# Fitting an antibody Fv to an SMI1/KNR4 family protein

This site posed a problem of mixed chemistry. Leucines and aromatic rings lay among serines, arginines and exposed backbone, so a binder had to cover greasy surface without stranding polar groups. The target was an SMI1/KNR4 family protein from Streptomycetaceae, possibly a single domain of it. All structures and effects described here are predictions from a structural model, and none was verified by experiment.

Target sequence: MIHSKESVAAELDRVRQRPPADSAPPVLAAFTVKVADGESEAYAQRVRHVLSAVLHLARTAEFDDEDLPADEFPDWFTAISTRDGEARQEFSRDGRTAYLDRSGGNPWSLQNWIYRFDPDDDSRGWEFWDIVPVGPSRVHIWVDSWGESFFGSLELLWLLYTAGAAHVEGPEVRKASVWASEVHGR

Starting Fv: VH: QVHLVQSGAEVKEPGSSVTVSCKASGGTDTRVMFSWVRQAPGQGLEWMGGILLFFGMETSAQRFQGRVTFTADESTTTVYMDLSSLRSDDTAVYYCARTPVKIDPESQEYVFLGADSWGQGTLVTVSS VL: EIVMTQSPATLSLSSGERATLSCRASRSVGSALAWYQQKPGQAPRLLIYDASKRATGFSARFAGSGSGTEFTLTISSLQSEDSAIYYCQQTSNSFPWTFGQGTKVEIK

Co-folded model of the target and the binder:
């Protein structure tokens, strides 16, 4: 078991407030996102909003095969996260198409996506660390993967693409000092 | 049917580097992992690592980390292995191998279906 | 990393006999198990994938079975062209992928 109620509570804290450099594990994994519309700050806020909603559920809810409340999720995410996909925003339609074309997978239903965040489910191979806009069209997504360079991350990729990524590269395992330099050493 | 054609045999000095290429033809897309597997004379198969094309994910066996790199050029359907700091026990035949990948729609997990295409092999000899 | 162990190391049998090859994983790999046949001077050739599904070009004499940690390859009526080294490989989501050390099949 790589997640716990305690670890997801700490994960939610990192979504809300950037962690201090001295709290980082030795290594982190980084995804590099090209933001389709060049609005990297708005992109980062869309990602944080969805993560905050689901990690609140992961911390507080019972994952007992019943549907979980979805009222805290932004409309663009709930609408696109269905079999047929209803785009409320152009970025979510374009992102859904990009995800499906690249992965060859199926769209995520909202409840199946939420259930990936059950603290007892090891299929999610990562925990959120930070999201760093590094240019108008470029964002770094930092996660803790416990040193693994290959891990279950398809639910993350769904979020990253439907939030407005044109392209996502990675992950790449990096020393945490690289992340710290991006955000604390400036 | 996918055909994998590798670059020719190489003789190398200790401490040098080698790049082995593997061109895929006859296939379409896509959802594949290209692996590199080596076989020293008279020995078994050793998986070195590879690259999962559709998200660009690279992984390698621990013993090669720091001296092996896997890359792909999707425009030419060619994959590459770069191995540095060569030593005599790197003498082997190096194979590229193609493994189809799918995502299980229920579990949303990767499913790897075994290496269904293999290159002819590239002998790399590192002089002692 | 998952250790794959094959037995026996060498299997010498007469033509027409049944060959049974074993492969054991140090941890469960579910059904993510492949078998390869390799003849001298050739690349390996996929024989079985997903533990029990036969690749095209191999006769029904070849059968794979097992799941979790214990796997078997059976050759039901051994023929001279079946003389080769057979490798199992785990292909799960646990990297690195690993091969067994091989079982050499010889026809007496």
């Amino acid at each position: 078991m790589i997640h716990s109620k305690e670890s997801v509570a700490a994960e939610l804290d990192r979504v809300r407030q950037r962690p201090p450099a001295d709290s980082a594990p030795p290594v982190l994994a980084a995804f590099t996102v090209k933001v389709a519309d060049g609005e990297s700050e708005a992109y980062a806020q869309r990602v944080r909003h969805v993560l905050s909603a689901v990690l609140h559920l992961a911390r507080t809810a019972e994952f007992d095969d019943e549907d979980l409340p979805a009222d805290e999720f932004p409309d663009w995410f709930t609408a696109i996260s269905t079999r047929d996909g209803e785009a409320r925003q152009e970025f979510s339609r374009d992102g859904r198409t990009a995800y499906l074309d690249r992965s060859g997978g199926n769209p995520w239903s909202l409840q199946n996506w939420i259930y990936r965040f059950d603290p007892d489910d090891d299929s999610r191979g990562w925990e959120f660390w930070d999201i760093v806009p590094v240019g108008p069209s470029r964002v770094h997504i930092w996660v803790d993967s416990w040193g693994e360079s290959f891990f279950g991350s398809l639910e993350l990729l769904w979020l990253l693409y439907t939030a407005g990524a044109a392209h996502v590269e990675g992950p790449e395992v990096r020393k945490a000092s690289v992340w710290a330099s991006e955000v604390h050493g400036r | 049917q996918v055909h994998l054609v590798q670059s020719g045999a190489e003789v190398k000095e200790p401490g040098s580097s080698v790049t082995v290429s593997c061109k895929a033809s006859g296939g379409t897309d896509t959802r594949v992992m290209f692996s590199w597997v080596r076989q020293a004379p008279g020995q078994g198969l050793e998986w070195m690592g590879g690259i999962l094309l559709f998200f660009g994910m690279e992984t390698s066996a621990q013993r090669f980390q720091g001296r092996v790199t896997f890359t792909a050029d999707e425009s030419t359907t060619t994959v590459y292995m770069d191995l540095s700091s060569l030593r005599s026990d790197d003498t082997a035949v190096y194979y590229c191998a193609r493994t189809p990948v799918k995502i299980d729609p229920e579990s949303q997990e990767y499913v790897f279906l075994g290496a269904d295409s293999w290159g002819q092999g590239t002998l790399v000899t590192v002089s002692s | 990393e998952i250790v794959m162990t094959q037995s026996p190391a060498t299997l010498s049998l007469s033509s027409g006999e049944r060959a049974t090859l074993s492969c054991r994983a140090s941890r469960s790999v579910g059904s993510a198990l492949a078998w390869y046949q390799q003849k001298p001077g050739q690349a390996p050739r996929l024989l079985i994938y997903d533990a029990s599904k036969r690749a095209t070009g191999f006769s029904a004499r070849f059968a794979g079975s097992g799941s979790g940690t214990e796997f078997t390859l059976t050759i039901s009526s051994l023929q001279s062209e079946d003389s080769a080294i057979y490798y199992c490989q785990q292909t799960s989501n646990s990297f690195p992928w690993t091969f067994g050390q091989g079982t050499k099949v010889e026809i007496k």

Binder residues are labelled HC (heavy chain) or LC (light chain), and unlabelled residues belong to the target. Numbering runs sequentially along each chain, without an antibody scheme. Each step tested a mutation on the baseline, the best design up to that point.

## 1. HC Arg31 to Ala

Carrying HC Arg31 to Ala, the binder was predicted to bind far worse than the baseline. The CDR-H1 arginine had rested against Ser103 and Gly104, and the alanine variant could not be placed reliably on the target. A methyl group probably lacked the reach to cover that helix end.

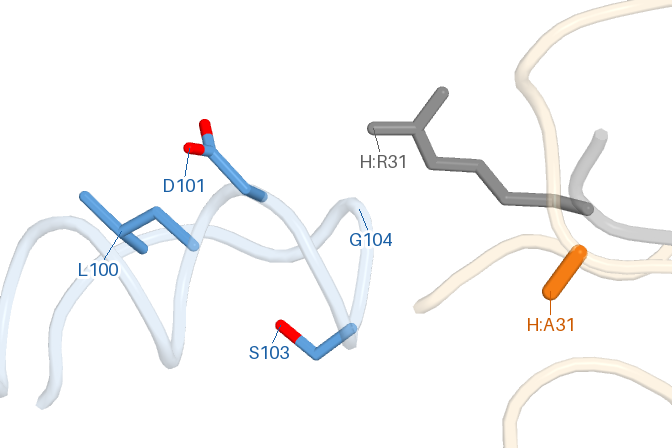
HC Arg31 to Ala near Ser103 and Gly104, with the old side chain gray, the new one orange and target residues blue. In every panel, a dashed line is a polar contact in that particular model; a bond that most other predictions lack is treated as absent in the text.

## 2. HC Glu109 to Arg

HC Glu109 to Arg made for a much worse binder in the model. The CDR-H3 glutamate had hydrogen-bonded to Ser123, while the variant gave no trustworthy complex. Replacing an acceptor with a donor, and bringing positive charge near Arg116, may both have hurt.

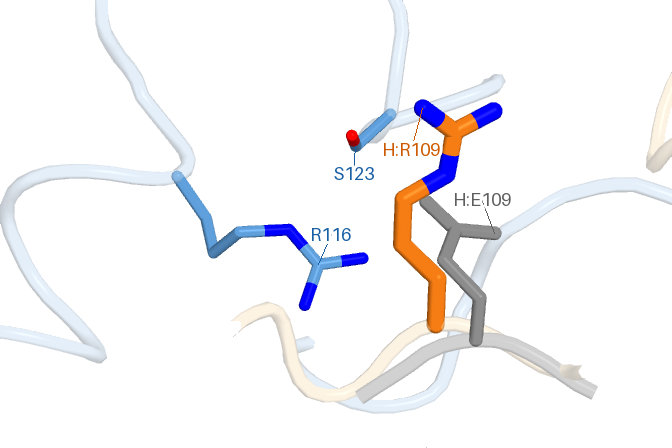
HC Glu109 to Arg, with Arg116 and Ser123.

## 3. HC Met57 to Gln

With HC Met57 to Gln, the predicted grip on the target tightened greatly. Both side chains lay against Phe150 and Pro171 from CDR-H2, so the contacts alone did not explain the gain. Glutamine plausibly kept methionine's reach while offering an amide to the polar groups nearby. This variant became the baseline.

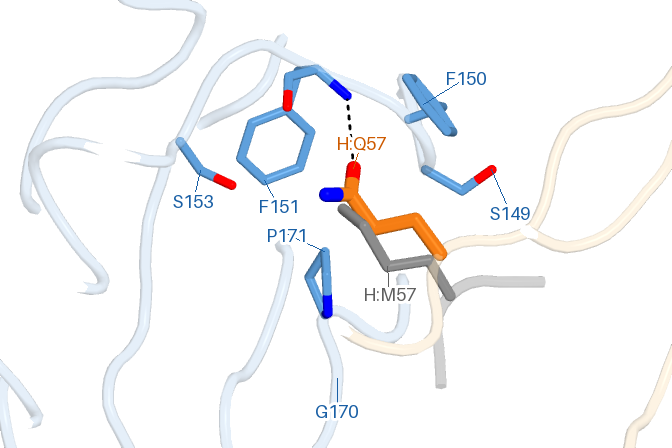
HC Met57 to Gln among Phe150, Phe151, Ser153 and Pro171.

## 4. HC Ser107 to Val

The HC Ser107 to Val form was predicted to perform worse than the baseline. The backbone hydrogen bond from this CDR-H3 position to Arg116 survived, leaving no obvious cause. A branched, nonpolar residue may have suited the loop's shape or exposure less well.

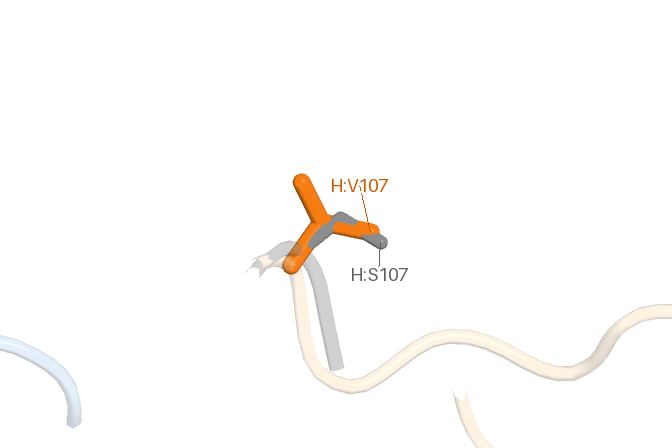
HC Ser107 to Val, with no target residue close enough to draw.

## 5. HC Phe55 to Arg

The computed outcome of HC Phe55 to Arg was a large loss in binding. The CDR-H2 ring had nestled among Tyr99, Arg102, Ser103, Leu154, Leu157 and Tyr161. Of these, arginine kept only Ser103 and Leu157, and it added a hydrogen bond to the Gly170 backbone. HC Ile103 also slid from Ser103 and Leu154 toward Gly104 and Gly105. The new bond apparently could not repay the loss of a ring from a largely hydrophobic pocket.

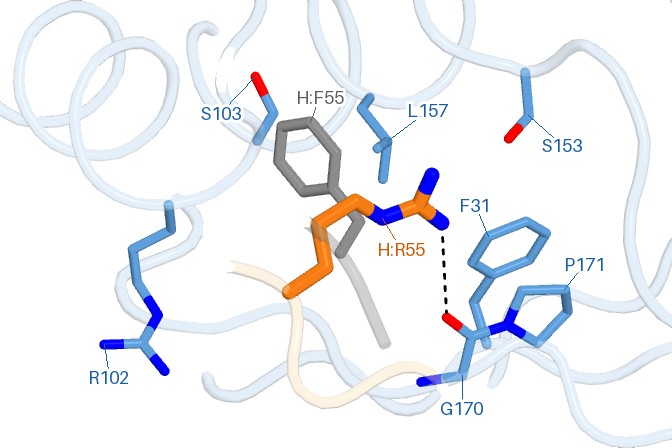
HC Phe55 to Arg, with Arg102, Ser103, Leu157 and Gly170.

## 6. HC Tyr110 to Ile

With HC Tyr110 to Ile, the binder was expected to bind worse than the baseline. The CDR-H3 tyrosine had leaned on Leu154, which isoleucine only grazed, suggesting that it was too short. A new hydrogen bond from HC Gln57 to Ser153 did not make up the difference.

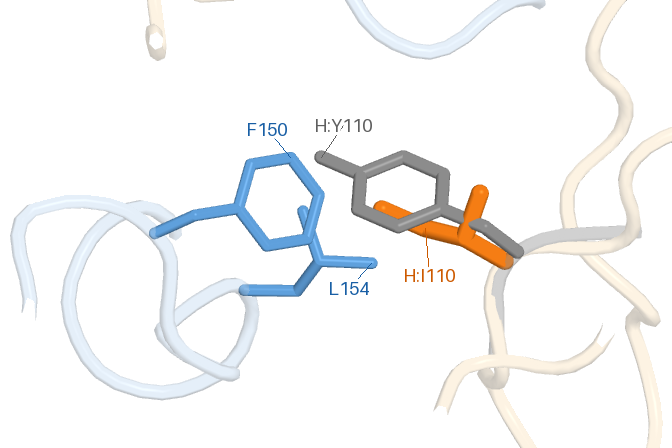
HC Tyr110 to Ile beside Phe150 and Leu154.

## 7. HC Glu58 to Lys

Against the target, HC Glu58 to Lys made for a better predicted binder. The CDR-H2 glutamate had formed a backbone hydrogen bond with Ser149, whereas lysine merely brushed Ser149 and Phe150. Direct contacts therefore did not account for the gain, though the charge reversal may have suited an acidic target. The mutation joined HC Gln57 in the baseline.

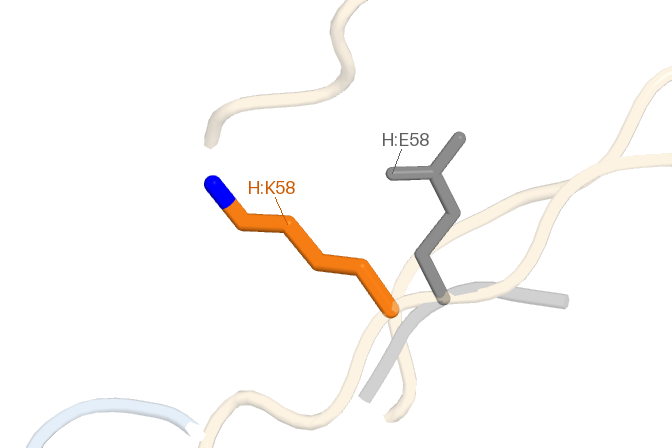
HC Glu58 to Lys, with no target residue near enough to be shown.

## 8. HC Ser107 to Gly

The modelled grip of the HC Ser107 to Gly variant loosened sharply. The backbone bond to Arg116 vanished, leaving glancing contact with Asn106, Trp108 and Leu154. HC Glu109 lost its bond to Ser123, and although HC Pro105 gained a backbone bond to Asn106, HC Ile103 left that residue. Glycine's flexibility probably let the loop rearrange. Together with valine, this suggested that serine supported a particular loop shape.

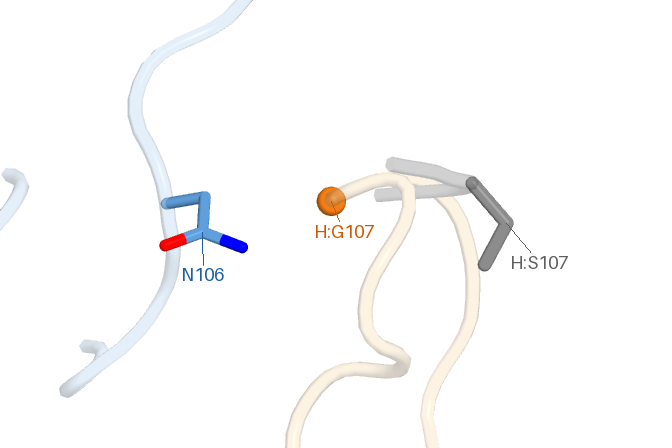
HC Ser107 to Gly near Asn106, with the old binder laid onto the new pose.

## 9. HC Phe55 to Ile

In the model, the HC Phe55 to Ile form performed worse than the baseline. Isoleucine retained only Leu157 from the ring's pocket and settled against Gly170, making a hydrogen bond between the backbones. HC Ile103 lost contact with Asn106. Hydrophobicity alone seemed insufficient without the ring's breadth.

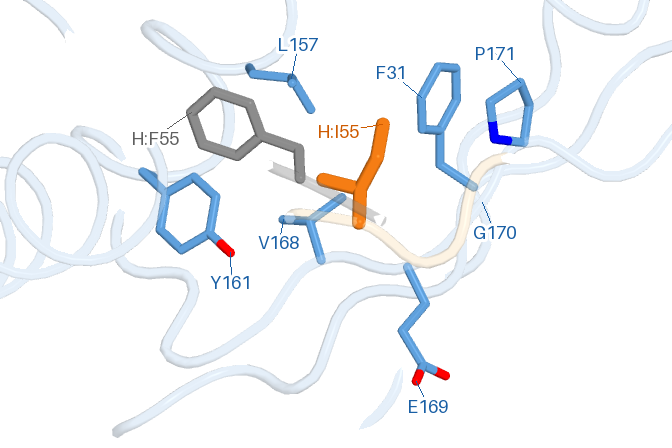
HC Phe55 to Ile, with Leu157, Tyr161 and Gly170.

## 10. HC Thr59 to Arg

For predicted engagement of the target, HC Thr59 to Arg was a large loss. The CDR-H2 threonine had sat against Phe150. Arginine kept that contact, reached Gly170 and Pro171, and hydrogen-bonded to Ser153, so it touched more yet fared worse. Crowding or the cost of burying a charge may have been responsible.

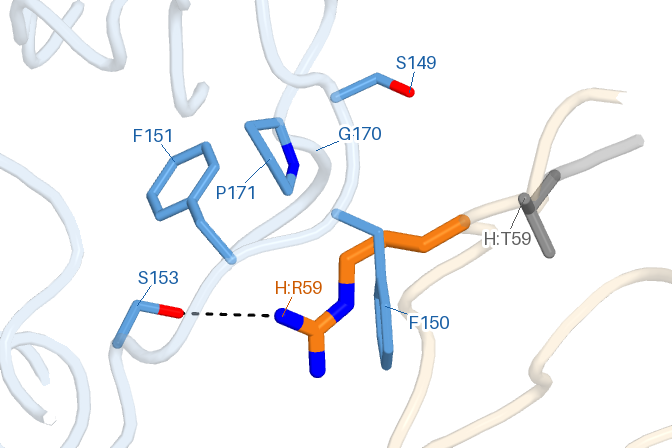
HC Thr59 to Arg near Phe150, Ser153, Gly170 and Pro171, with the old binder superimposed on the new pose.

## 11. HC Tyr110 to Asp

Carrying HC Tyr110 to Asp, the binder was predicted to bind far worse than the baseline. Tyrosine had covered Phe150 and Leu154, and with aspartate the model found no dependable arrangement. A short carboxylate would be a poor partner for these nonpolar side chains.

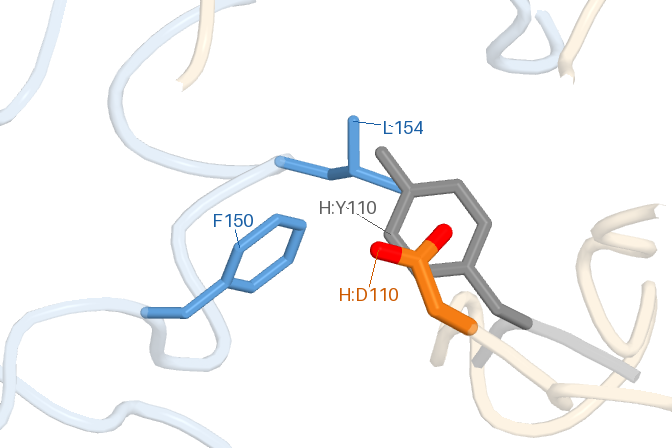
HC Tyr110 to Asp, with Phe150 and Leu154.

## 12. HC Phe55 to Gly

HC Phe55 to Gly made for a worse binder by prediction. All the ring's packing disappeared, leaving a backbone hydrogen bond to Gly170. Neighbouring HC Phe54 took up contact with Leu157, which may have softened the loss.

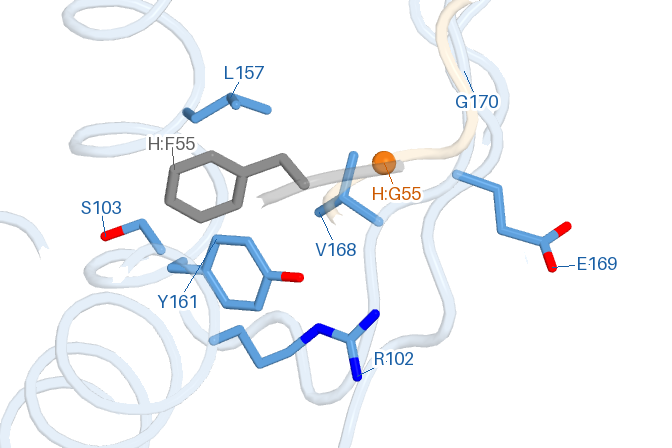
HC Phe55 to Gly, with Arg102, Ser103, Leu157, Tyr161 and Gly170.

## 13. HC Gln108 to Val

The predicted grip of the HC Gln108 to Val variant loosened. Valine preserved this CDR-H3 position's contact with Trp108 and its backbone bond to Arg116, but lost the hydrogen bond to Asn106. That pointed to a useful role for the glutamine amide.

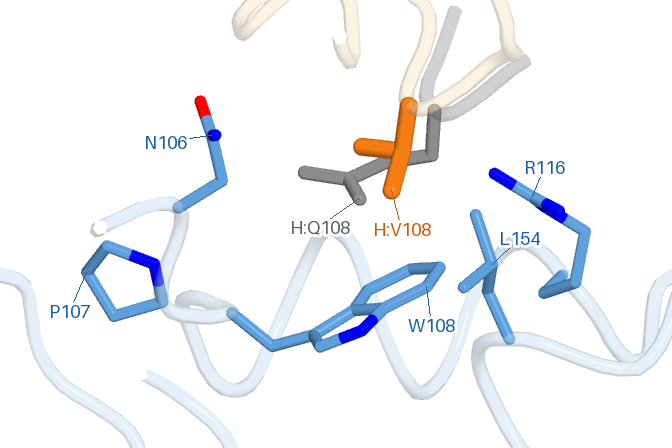
HC Gln108 to Val among Asn106, Trp108 and Arg116.

## 14. HC Phe54 to Met

The HC Phe54 to Met form was computed to perform better than the baseline. Both residues, in CDR-H2, made a backbone bond to Arg102 and lay against Ser103. Elsewhere, backbone bonds appeared from HC Ile103 to Asn106 and from HC Lys58 to Ser149, although the latter had also turned up in losing variants. The slimmer, flexible methionine perhaps let the loops seat better. It was carried forward.

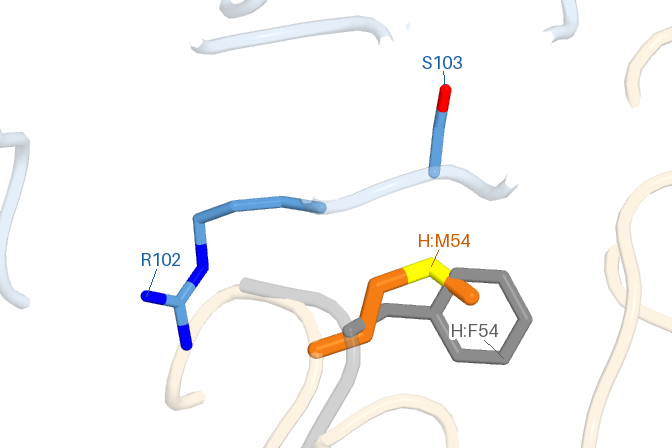
HC Phe54 to Met beside Arg102 and Ser103.

## 15. HC Phe55 to Leu

The modelled outcome of HC Phe55 to Leu was a large loss in binding. Leucine reached only Leu157. HC Leu53 lost its backbone bond to Arg102, and HC Ile103 let go of Asn106. Again, a replacement seemed unable to fill the ring's pocket, though the contacts left it unclear why leucine cost more than glycine had on an earlier baseline.

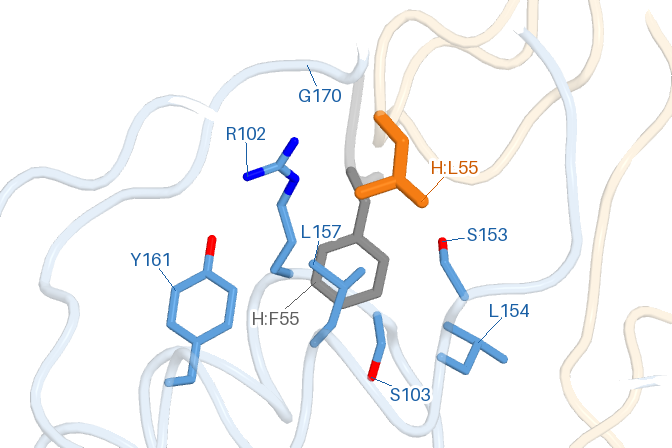
HC Phe55 to Leu, with Arg102, Leu154, Leu157 and Tyr161.

## 16. HC Tyr110 to Met

With HC Tyr110 to Met, the binder was expected to bind worse than the baseline. Methionine held Leu154 but missed Phe150, and the backbone bond from HC Ile103 to Asn106 was lost. As with isoleucine, a nonpolar chain appeared less damaging than aspartate but still inferior to the ring.

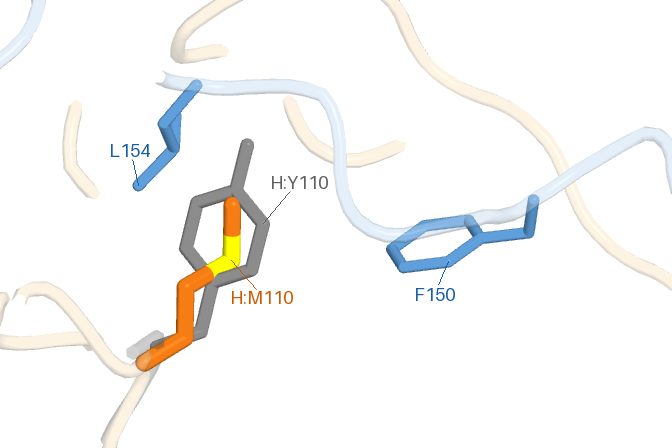
HC Tyr110 to Met next to Phe150 and Leu154.

## What this target wanted

The best design came from step 14 and combined HC Phe54 to Met, HC Met57 to Gln and HC Glu58 to Lys, all in CDR-H2. It was predicted to bind far better than the start, with a confidently modelled interface.

Final Fv: VH: QVHLVQSGAEVKEPGSSVTVSCKASGGTDTRVMFSWVRQAPGQGLEWMGGILLMFGQKTSAQRFQGRVTFTADESTTTVYMDLSSLRSDDTAVYYCARTPVKIDPESQEYVFLGADSWGQGTLVTVSS VL: EIVMTQSPATLSLSSGERATLSCRASRSVGSALAWYQQKPGQAPRLLIYDASKRATGFSARFAGSGSGTEFTLTISSLQSEDSAIYYCQQTSNSFPWTFGQGTKVEIK

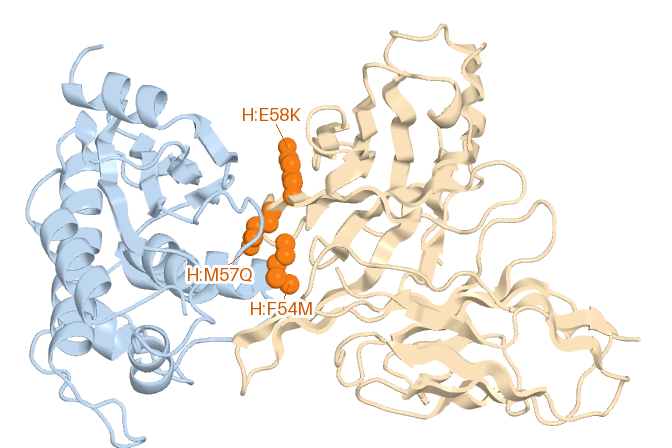
The final complex, with the target pale blue, the binder pale orange and side chains that differ from the start as orange spheres.

The predictions favored aromatic rings at two positions: HC Phe55 in the pocket lined by Tyr99, Leu154, Leu157 and Tyr161, and HC Tyr110 across Phe150 and Leu154. HC Leu52, HC Thr59 and LC Phe95 also surrounded Phe150, and flexible HC Met54 was preferred to a ring beside Ser103.

Around that core, the model favored well-matched polar residues. In the final complex, HC Gln57 hydrogen-bonded to the Phe151 backbone and HC Lys58 formed a salt bridge with Glu172, which may explain their earlier gains. Long HC Arg31 lay along Arg102 and Gly104, while HC Ser107, HC Gln108 and HC Glu109 tied CDR-H3 to Arg116, Asn106 and Ser123.

The predictions argued against replacing either anchoring ring, shortening HC Arg31, putting valine at HC 107 or 108, loosening CDR-H3 with glycine at HC 107, or introducing arginine at HC 59 or 109.